# Side-chain replacements in a minibinder against a poly [ADP-ribose] polymerase

A protein surface that mixes charged and nonpolar groups poses a chemical problem: a binder must cover the nonpolar ones while compensating any polar group that it takes out of water. Here that surface belonged to poly [ADP-ribose] polymerase from Cloeon dipterum, and the sequence used may represent a single domain.

Target sequence: MRCDEKMSILEALAESDPEYVKLVRDMRQSIVDHDGSIPLSDYEDIKIERVVNRELEARHKSMIELLKMEMSRTEAERAPVLQLYHGSPFALEIAMNGFKADFIAIHSLFGEGIYFSSLSSKSNQYAWGNNFGTCPKHRDRACIVCPRRMLVCRCYMGKPFVPIRTNQPVPAGFHSVIAEPKNVPGLRYPEFVVLNTAQALPRYLITYKIKP

Starting 64-residue minibinder: MDIELIRIGNDEMPIYSLRARSGKGVTILIQFSAFDDNGKEMTPAEVLARAEKLKRKAVAEYES

Computed backbone of the complex, before any changes:
């Protein structure tokens, strides 16, 4: 395939598939309170598609091998591999083309990178972009009609940096940020940042609606 | 297989986006440049030929 050609395959999961059932359960069980944000008690009309993209898989593998060369054997053995959510109005484009430099957040609490969450409700806040984004048809941040999308991604964290405050510079030799509430004053929920686009591989595309 | 082909991008980097859906829940998503190897914009006939070739390649790779 030529370098200017991109291909991705989306395989729908049947609702009876154990993989679908587990993903929906995990998505529902990771709804938490976000104070005065989008009302959310449940998800509806959940469609899950497995993302198959051999080029993105190869880039992810190559990134992992590159990062392993920057770590000791012990560090590489301990490198976390996490399955995390990413909410974005560009979720379908990301499933097709992967994460690009355009998707790097520049002015965020834990530095430049691509942001992920272990909590589906956190990623849901970014379904229309930033905190001011609204649905395309109704200009409604809390829209229950327009379909939302989020990705479930395999994230290779490499050597993660664990900050003790926001806006802390990430030292050289680290490949990610894992920010935990126990370490960062004022942080309610964990945040995960990868510093290189190929560290995250889209695995599933979830199309859904919210129920307040 | 249902096929949708649209032109996206901008005048400096026009891109075609192809979506091919099967009745079996498989969707093939392909993007390719509107310019040929010589940097000239393809005609509609050339675009359709390119799209069909890439679709067949994608199906073959998926089924292998």
């Amino acid at each position: 395939m030529r370098c200017d050609e991109k291909m991705s395959i989306l395989e729908a999961l049947a609702e009876s598939d154990p993989e679908y059932v587990k993903l929906v359960r995990d998505m529902r069980q990771s709804i938490v309170d976000h104070d005065g944000s989008i009302p959310l008690s449940d998800y509806e009309d959940i469609k899950i598609e497995r993302v198959v993209n051999r080029e993105l898989e190869a880039r992810h593998k190559s990134m992992i091998e590159l990062l392993k060369m920057e770590m000791s054997r012990t560090e590489a053995e301990r490198a976390p591999v996490l399955q995390l959510y990413h909410g974005s109005p560009f979720a379908l484009e990301i499933a097709m083309n992967g994460f690009k430099a355009d998707f790097i957040a520049i002015h965020s609490l834990f530095g430049e990178g691509i942001y992920f969450s272990s909590l589906s409700s956190k990623s849901n806040q970014y379904a229309w972009g930033n905190n001011f984004g609204t649905c395309p048809k109704h200009r409604d941040r809390a829209c229950i009609v327009c379909p939302r999308r989020m990705l479930v991604c395999r994230c290779y964290m490499g050597k993660p940096f664990v900050p003790i405050r926001t806006n802390q510079p990430v030292p050289a030799g680290f490949h990610s940020v894992i920010a935990e509430p126990k370490n960062v004053p004022g942080l309610r929920y964990p945040e995960f940042v990868v510093l290189n686009t190929a560290q995250a591989l889209p695995r599933y595309l979830i199309t859904y609606k919210i129920k307040p | 297989m249902d096929i949708e082909l649209i032109r996206i991008g901008n005048d400096e980097m026009p891109i075609y986006s192809l979506r091919a859906r099967s009745g079996k829940g498989v969707t093939i998503l392909i993007q390719f440049s509107a310019f040929d190897d010589n940097g000239k914009e393809m005609t509609p006939a050339e675009v359709l030929a390119r799209a069909e070739k890439l679709k067949r390649k994608a199906v073959a790779e998926y089924e292998s």

All structures and effects were computed, with nothing measured in a laboratory. A script chose the replacements, and each candidate was built from and compared with the current lead, initially the starting design.

## 1. Candidate I28N

I28N put a polar amide in place of Ile28 in the binder's third strand. The starting design had no reliable placement on the target, so the isoleucine's partners were unknown. Once the replacement was made, the predicted interaction was undermined. The candidate was not reliably placed either, although asparagine's low preference for strands offered a possible reason.

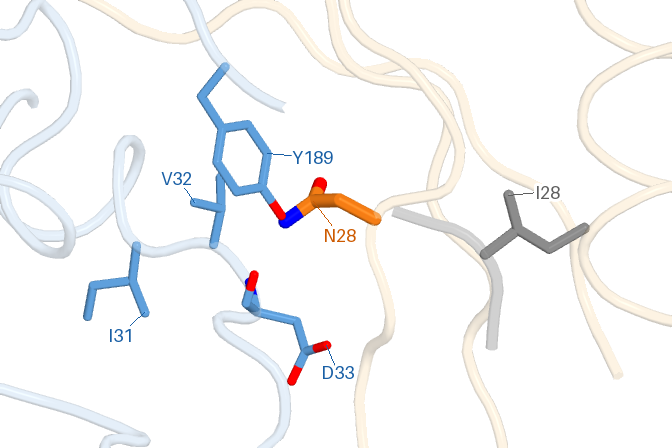
I28N near target Ile31, Val32, Asp33 and Tyr189, with the old binder overlaid on the new pose, the old side chain gray, the new one orange and target residues blue. In every panel, a dashed line is a polar contact in that particular model; the text goes by what most predictions agree on, which may be fewer bonds.

## 2. Candidate L29I and L54F

L29I moved a side-chain branch in the third strand, and L54F added a ring to the helix. Neither leucine had assignable contacts. The pair was predicted to give a poorer binder. Its placement stayed uncertain, and neither replacement could be singled out.

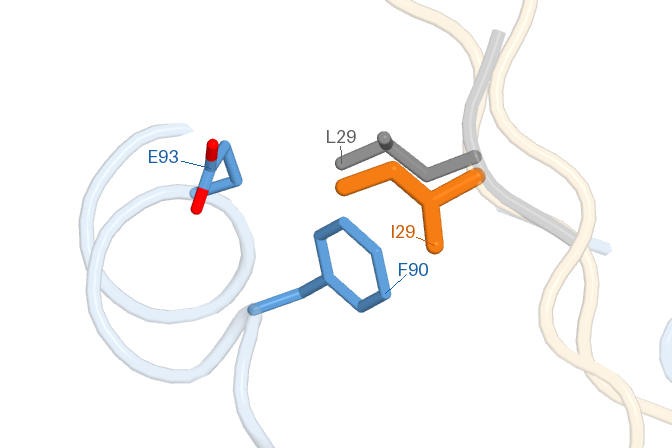
L29I near target Phe90 and Glu93, with the old binder overlaid on the new pose.

## 3. Candidate Y62W

Y62W enlarged the aromatic side chain of helical Tyr62, whose partners were undefined. With this replacement, the complex was expected to form less readily. No trustworthy contacts emerged to show whether the added bulk or the missing hydroxyl mattered.

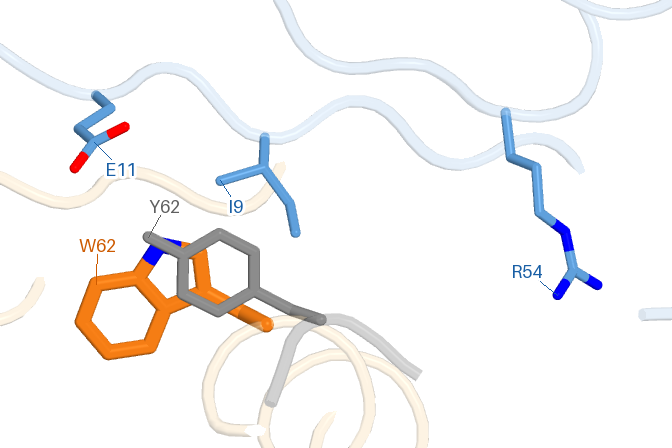
Y62W with target Ile9, Glu11 and Arg54.

## 4. Candidate K57L

K57L removed the charge of Lys57, another helical residue without known partners. The variant's modelled interaction kept about the strength of the current lead, and the replacement was not retained. The binder still lacked a dependable position on the target.

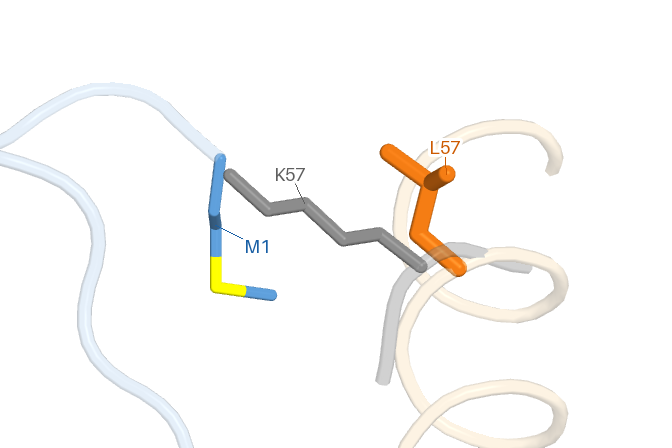
K57L with target Met1.

## 5. Candidate R19F, Q31T, F32Y and Y62W

R19F altered the second strand, Q31T and F32Y the third, and Y62W the helix, all at positions with unresolved contacts. Under these replacements, predicted affinity moved downward. Placement remained unreliable. Y62W had been unfavorable alone and may have contributed again.

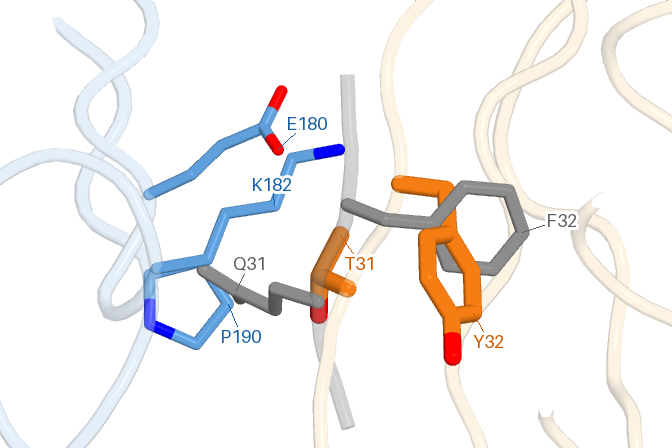
Q31T and F32Y near target Glu180, Lys182 and Pro190, with the old binder overlaid on the new pose.

## 6. Candidate I28H and S64R

I28H put an imidazole in the third strand, and S64R added a positive side chain at the binder's end. Neither original residue had established partners. Once both were made, the computed interaction weakened, with no credible contacts to explain it. Together with I28N, this was consistent with a nonpolar preference at position 28, although S64R confounded the comparison.

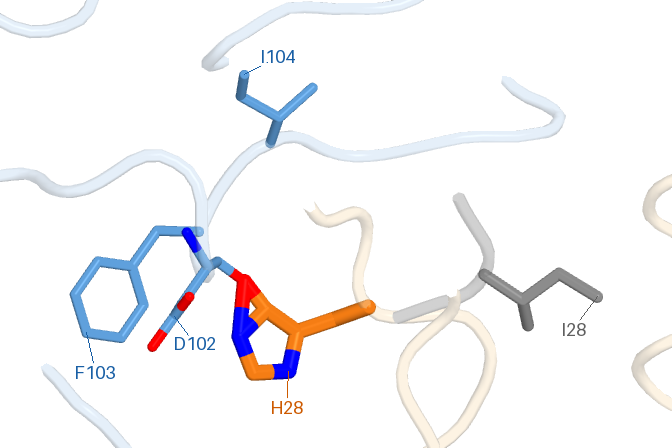
I28H near target Asp102, Phe103 and Ile104, with the old binder overlaid on the new pose.

## 7. Candidate L54F and E61Q

L54F enlarged Leu54 and E61Q neutralized Glu61, both helical residues with undetermined contacts. The prediction marked this as probably a worse binder, again of uncertain placement. Both candidates containing L54F had fared worse, which suggested a poor fit for the ring without isolating its effect.

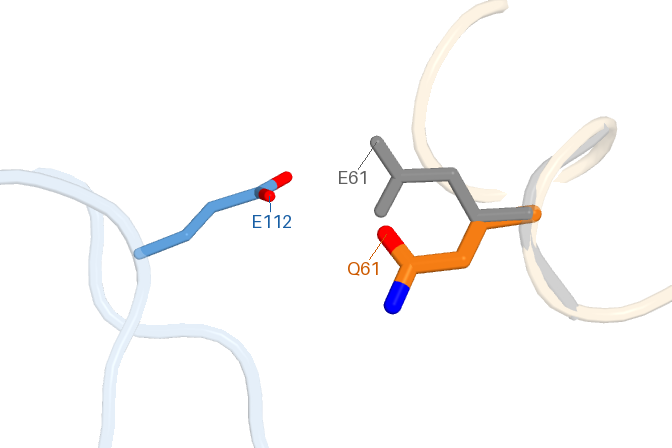
E61Q near target Glu112, with the old binder overlaid on the new pose.

## 8. Candidate E4K, I8L, K24M and K55M

E4K and I8L changed the first strand, while K24M and K55M exchanged lysines for methionines in the third strand and helix. The original residues had no assignable partners. With these replacements, the complex was predicted to form more readily, and the candidate became the current lead.

The binder now had a credible placement, yet none of the new side chains touched the target consistently. The benefit may have been indirect and could not be assigned to one replacement.

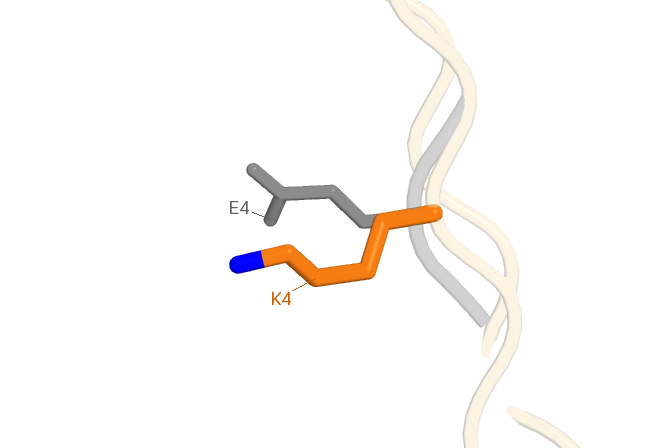
E4K, with no target residue near enough to draw.

## 9. Candidate P14A and R19K

P14A and R19K replaced second-strand residues that had no persistent contact with the target. The variant's predicted interaction gained strength over the current lead, and both were carried forward.

Neither new residue engaged the target steadily. Elsewhere, binder Ile28 settled against target Met7, while binder Ala58 drew back from that methionine and binder Arg50 lost its salt bridge to target Glu5. Proline lacks the backbone NH used in sheet hydrogen bonds, so its removal plausibly regularized the strand, though R19K could have contributed.

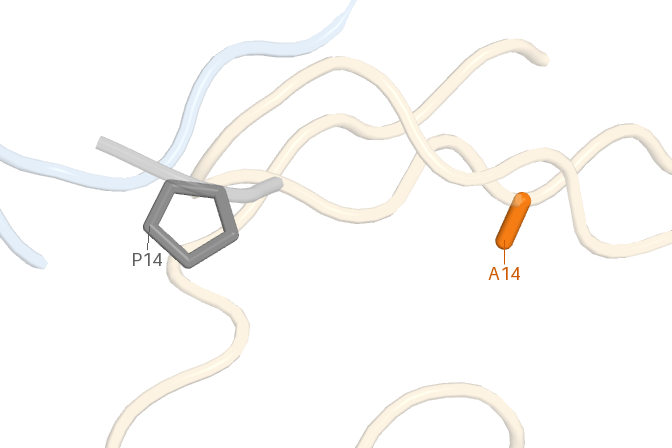
P14A, with the old binder overlaid on the new pose and no target residue near enough to draw.

## 10. Candidate E61R

E61R reversed the charge of helical Glu61, which made no lasting target contact. Under this replacement, predicted affinity fell sharply, and the binder could no longer be placed reliably. Direct contacts did not explain the loss. Repulsion from nearby target Arg54 was one possibility, compatible with the earlier decline when E61Q accompanied L54F.

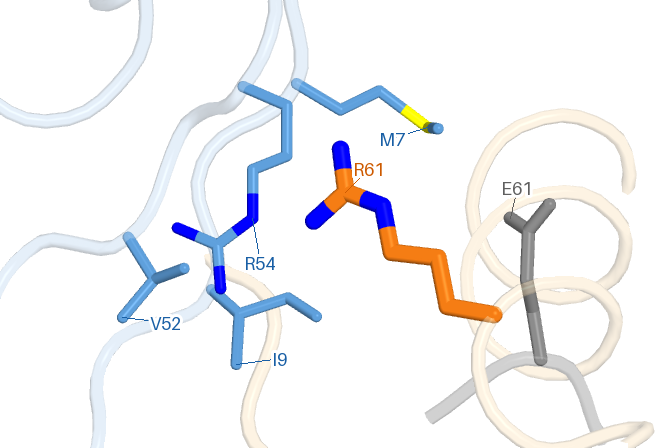
E61R with target Met7, Ile9, Val52 and Arg54.

## 11. Candidate L29V, A58G, E61Y and Y62F

L29V shortened a third-strand side chain, while A58G, E61Y and Y62F altered the helix. Binder Leu29 had shared a backbone hydrogen bond with target Ser8 and nestled against Ser8, Leu10, Leu92 and Met96. Binder Ala58 had grazed target Met7, binder Tyr62 had rested on target Ile9, and binder Glu61 had no regular partner.

Once these replacements were made, the modelled interaction was severely undermined, leaving no dependable placement. Valine may have underfilled the nonpolar patch, and glycine may have loosened the helix, but the effects were inseparable.

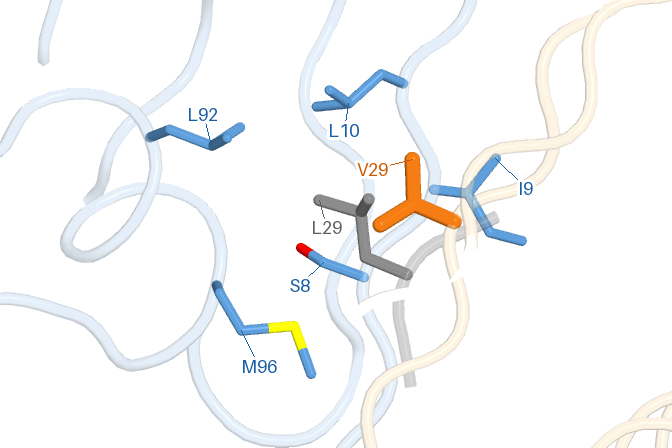
L29V with target Ser8, Ile9, Leu10, Leu92 and Met96, the variant overlaid on the earlier design's pose.

## 12. Candidate L29R, I30V, F32H and Y62F

L29R, I30V and F32H changed the third strand, alongside Y62F in the helix. Binder Leu29 and Tyr62 had the contacts just described, while Ile30 had lain against target Met7 and Phe32 had brushed target Asp4 and Glu5.

This candidate was predicted to be a far worse binder, and its position became uncertain. Burying arginine among target Leu10, Leu92 and Met96 would probably be costly. However, Y62F occurred in both candidates that altered Leu29, so position 29 could not take sole blame.

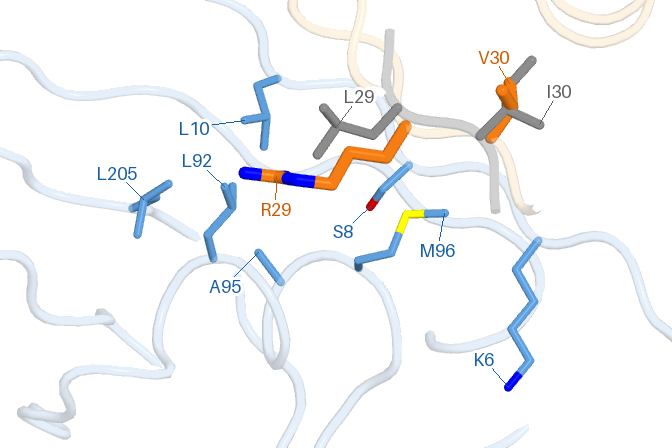
L29R and I30V with target Lys6, Ser8, Leu10, Leu92, Ala95, Met96 and Leu205, the variant overlaid on the earlier design's pose.

## 13. Candidate L18F

L18F introduced a ring at second-strand Leu18, which had no sustained target contact. With this replacement, the complex was expected to form much more readily, and the candidate became the current lead.

Phe18 had no steady target partner either. However, binder Met24 now met target Glu11, binder Ile30 reached target Met1, and binder Arg50 regained its salt bridge to target Glu5. The larger side chain may have adjusted the binder's internal packing and thereby aligned its binding face.

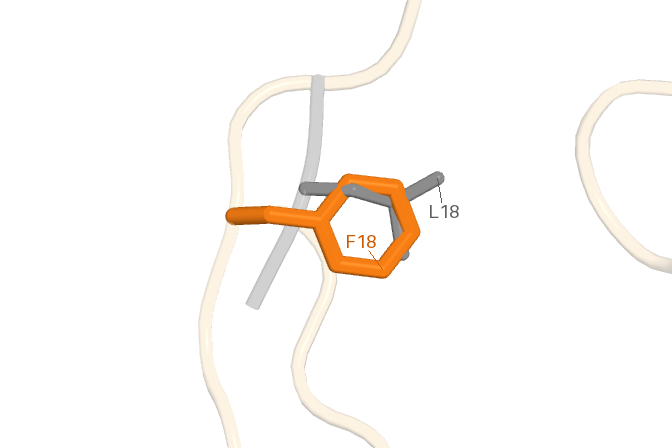
L18F, with no target residue near enough to draw.

## 14. Candidate K4E and M24K

K4E and M24K restored two starting residues. Binder Lys4 had no consistent target partner, whereas Met24 had leaned on target Glu11. The variant's predicted interaction lost much of its strength against the current lead.

Neither restored residue held a target contact. Binder Met13 left target Leu92 and Met96, and binder Ile30 left target Met1, although binder Ala58 gained contact with target Met7. These scattered changes suggested a shifted interface, for which either replacement could have been responsible. Despite their opposite charges, binder Lys24 formed no stable salt bridge with target Glu11.

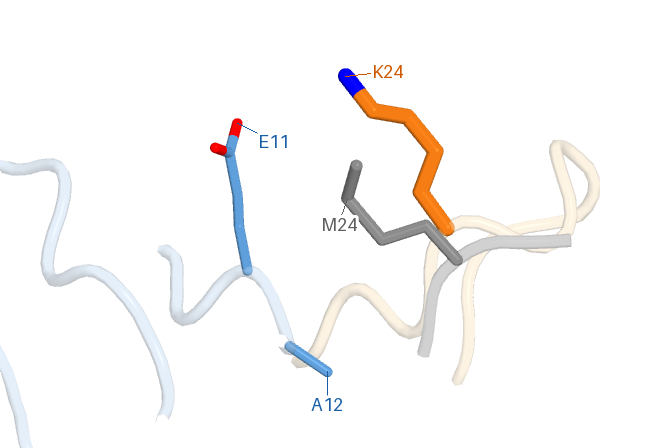
M24K with target Glu11 and Ala12.

## 15. Candidate A14P

A14P returned proline to the second strand, where Ala14 had no persistent target contact. Under this replacement, computed affinity dropped steeply and reliable placement was lost. This reversal isolated position 14, supporting the inference that proline disturbed the sheet that presented the binding residues.

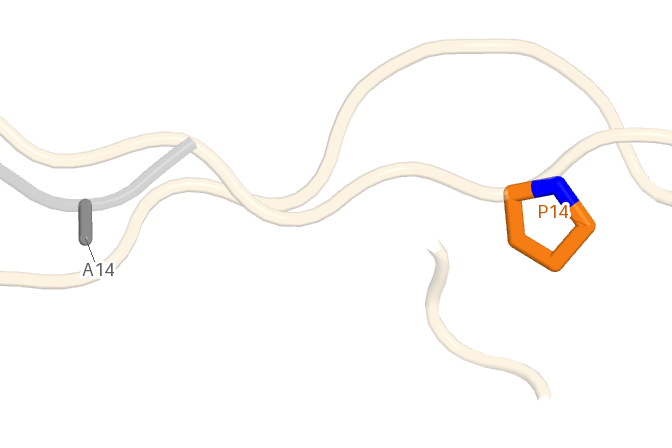
A14P, with the variant overlaid on the earlier design's pose and no target residue near enough to draw.

## 16. Candidate P44D

P44D replaced Pro44, which lay near the start of the helix without a steady target partner. Once it was made, the predicted interaction was roughly preserved, and the current lead was kept. Asp44 found no regular partner, and binder Ile30 lost contact with target Met1, suggesting that this contact was dispensable. Both proline and aspartate generally suit a helix's first turn.

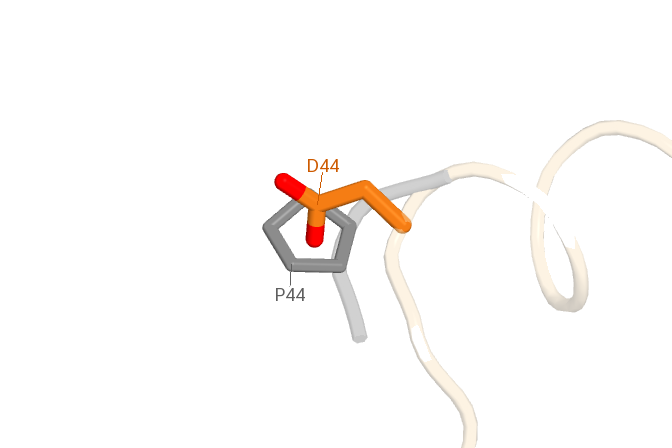
P44D, with no target residue near enough to draw.

## Final design and interface preferences

Candidate 13 was the best overall, with a confidently modelled interface and far better predicted binding than the start. It carried E4K, I8L, P14A, L18F, R19K, K24M and K55M.

Final sequence: MDIKLIRLGNDEMAIYSFKARSGMGVTILIQFSAFDDNGKEMTPAEVLARAEKLMRKAVAEYES

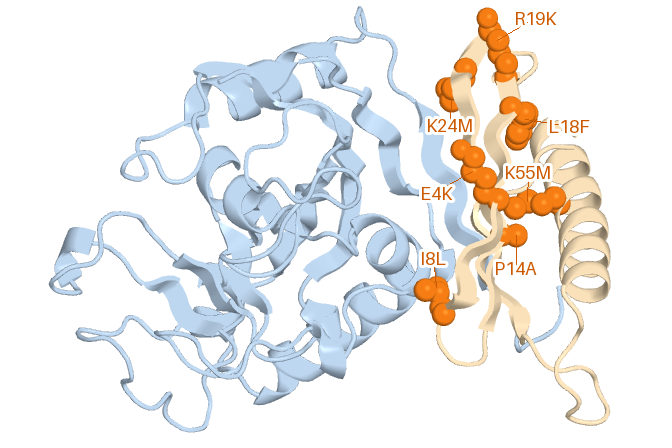
The final complex, with the target pale blue, the binder pale orange and side chains that differ from the start as orange spheres.

The predictions favored a binder that paired with the target's N-terminal strand. Binder Gly25, Thr27, Leu29 and Gln31 made backbone hydrogen bonds to target Ala12, Leu10, Ser8 and Lys6, respectively. Nonpolar side chains accompanied this pairing: binder Ile28 and Ile30 covered target Met7, while binder Leu29 and Met13 covered target Leu92 and Met96. Binder Leu8, Met24 and Leu54 lay against target Glu93, Glu11 and Glu5, respectively.

Polar groups completed the modelled interface. The amide-bearing binder Gln31 hydrogen-bonded to target Asn97, and binder Tyr62 combined packing against target Ile9 with a hydrogen bond to Glu11. Binder Asp37 and Arg50 supplied opposite charges for target Arg2 and Glu5.

Away from the interface, the predictions favored phenylalanine over leucine at binder position 18 and disfavored proline at 14 and arginine at 61. They also argued against Asn28 and Trp62 in the starting binder and, less certainly because other replacements accompanied them, against a shorter or charged residue at 29, phenylalanine at 54, and glutamate at 4 together with lysine at 24.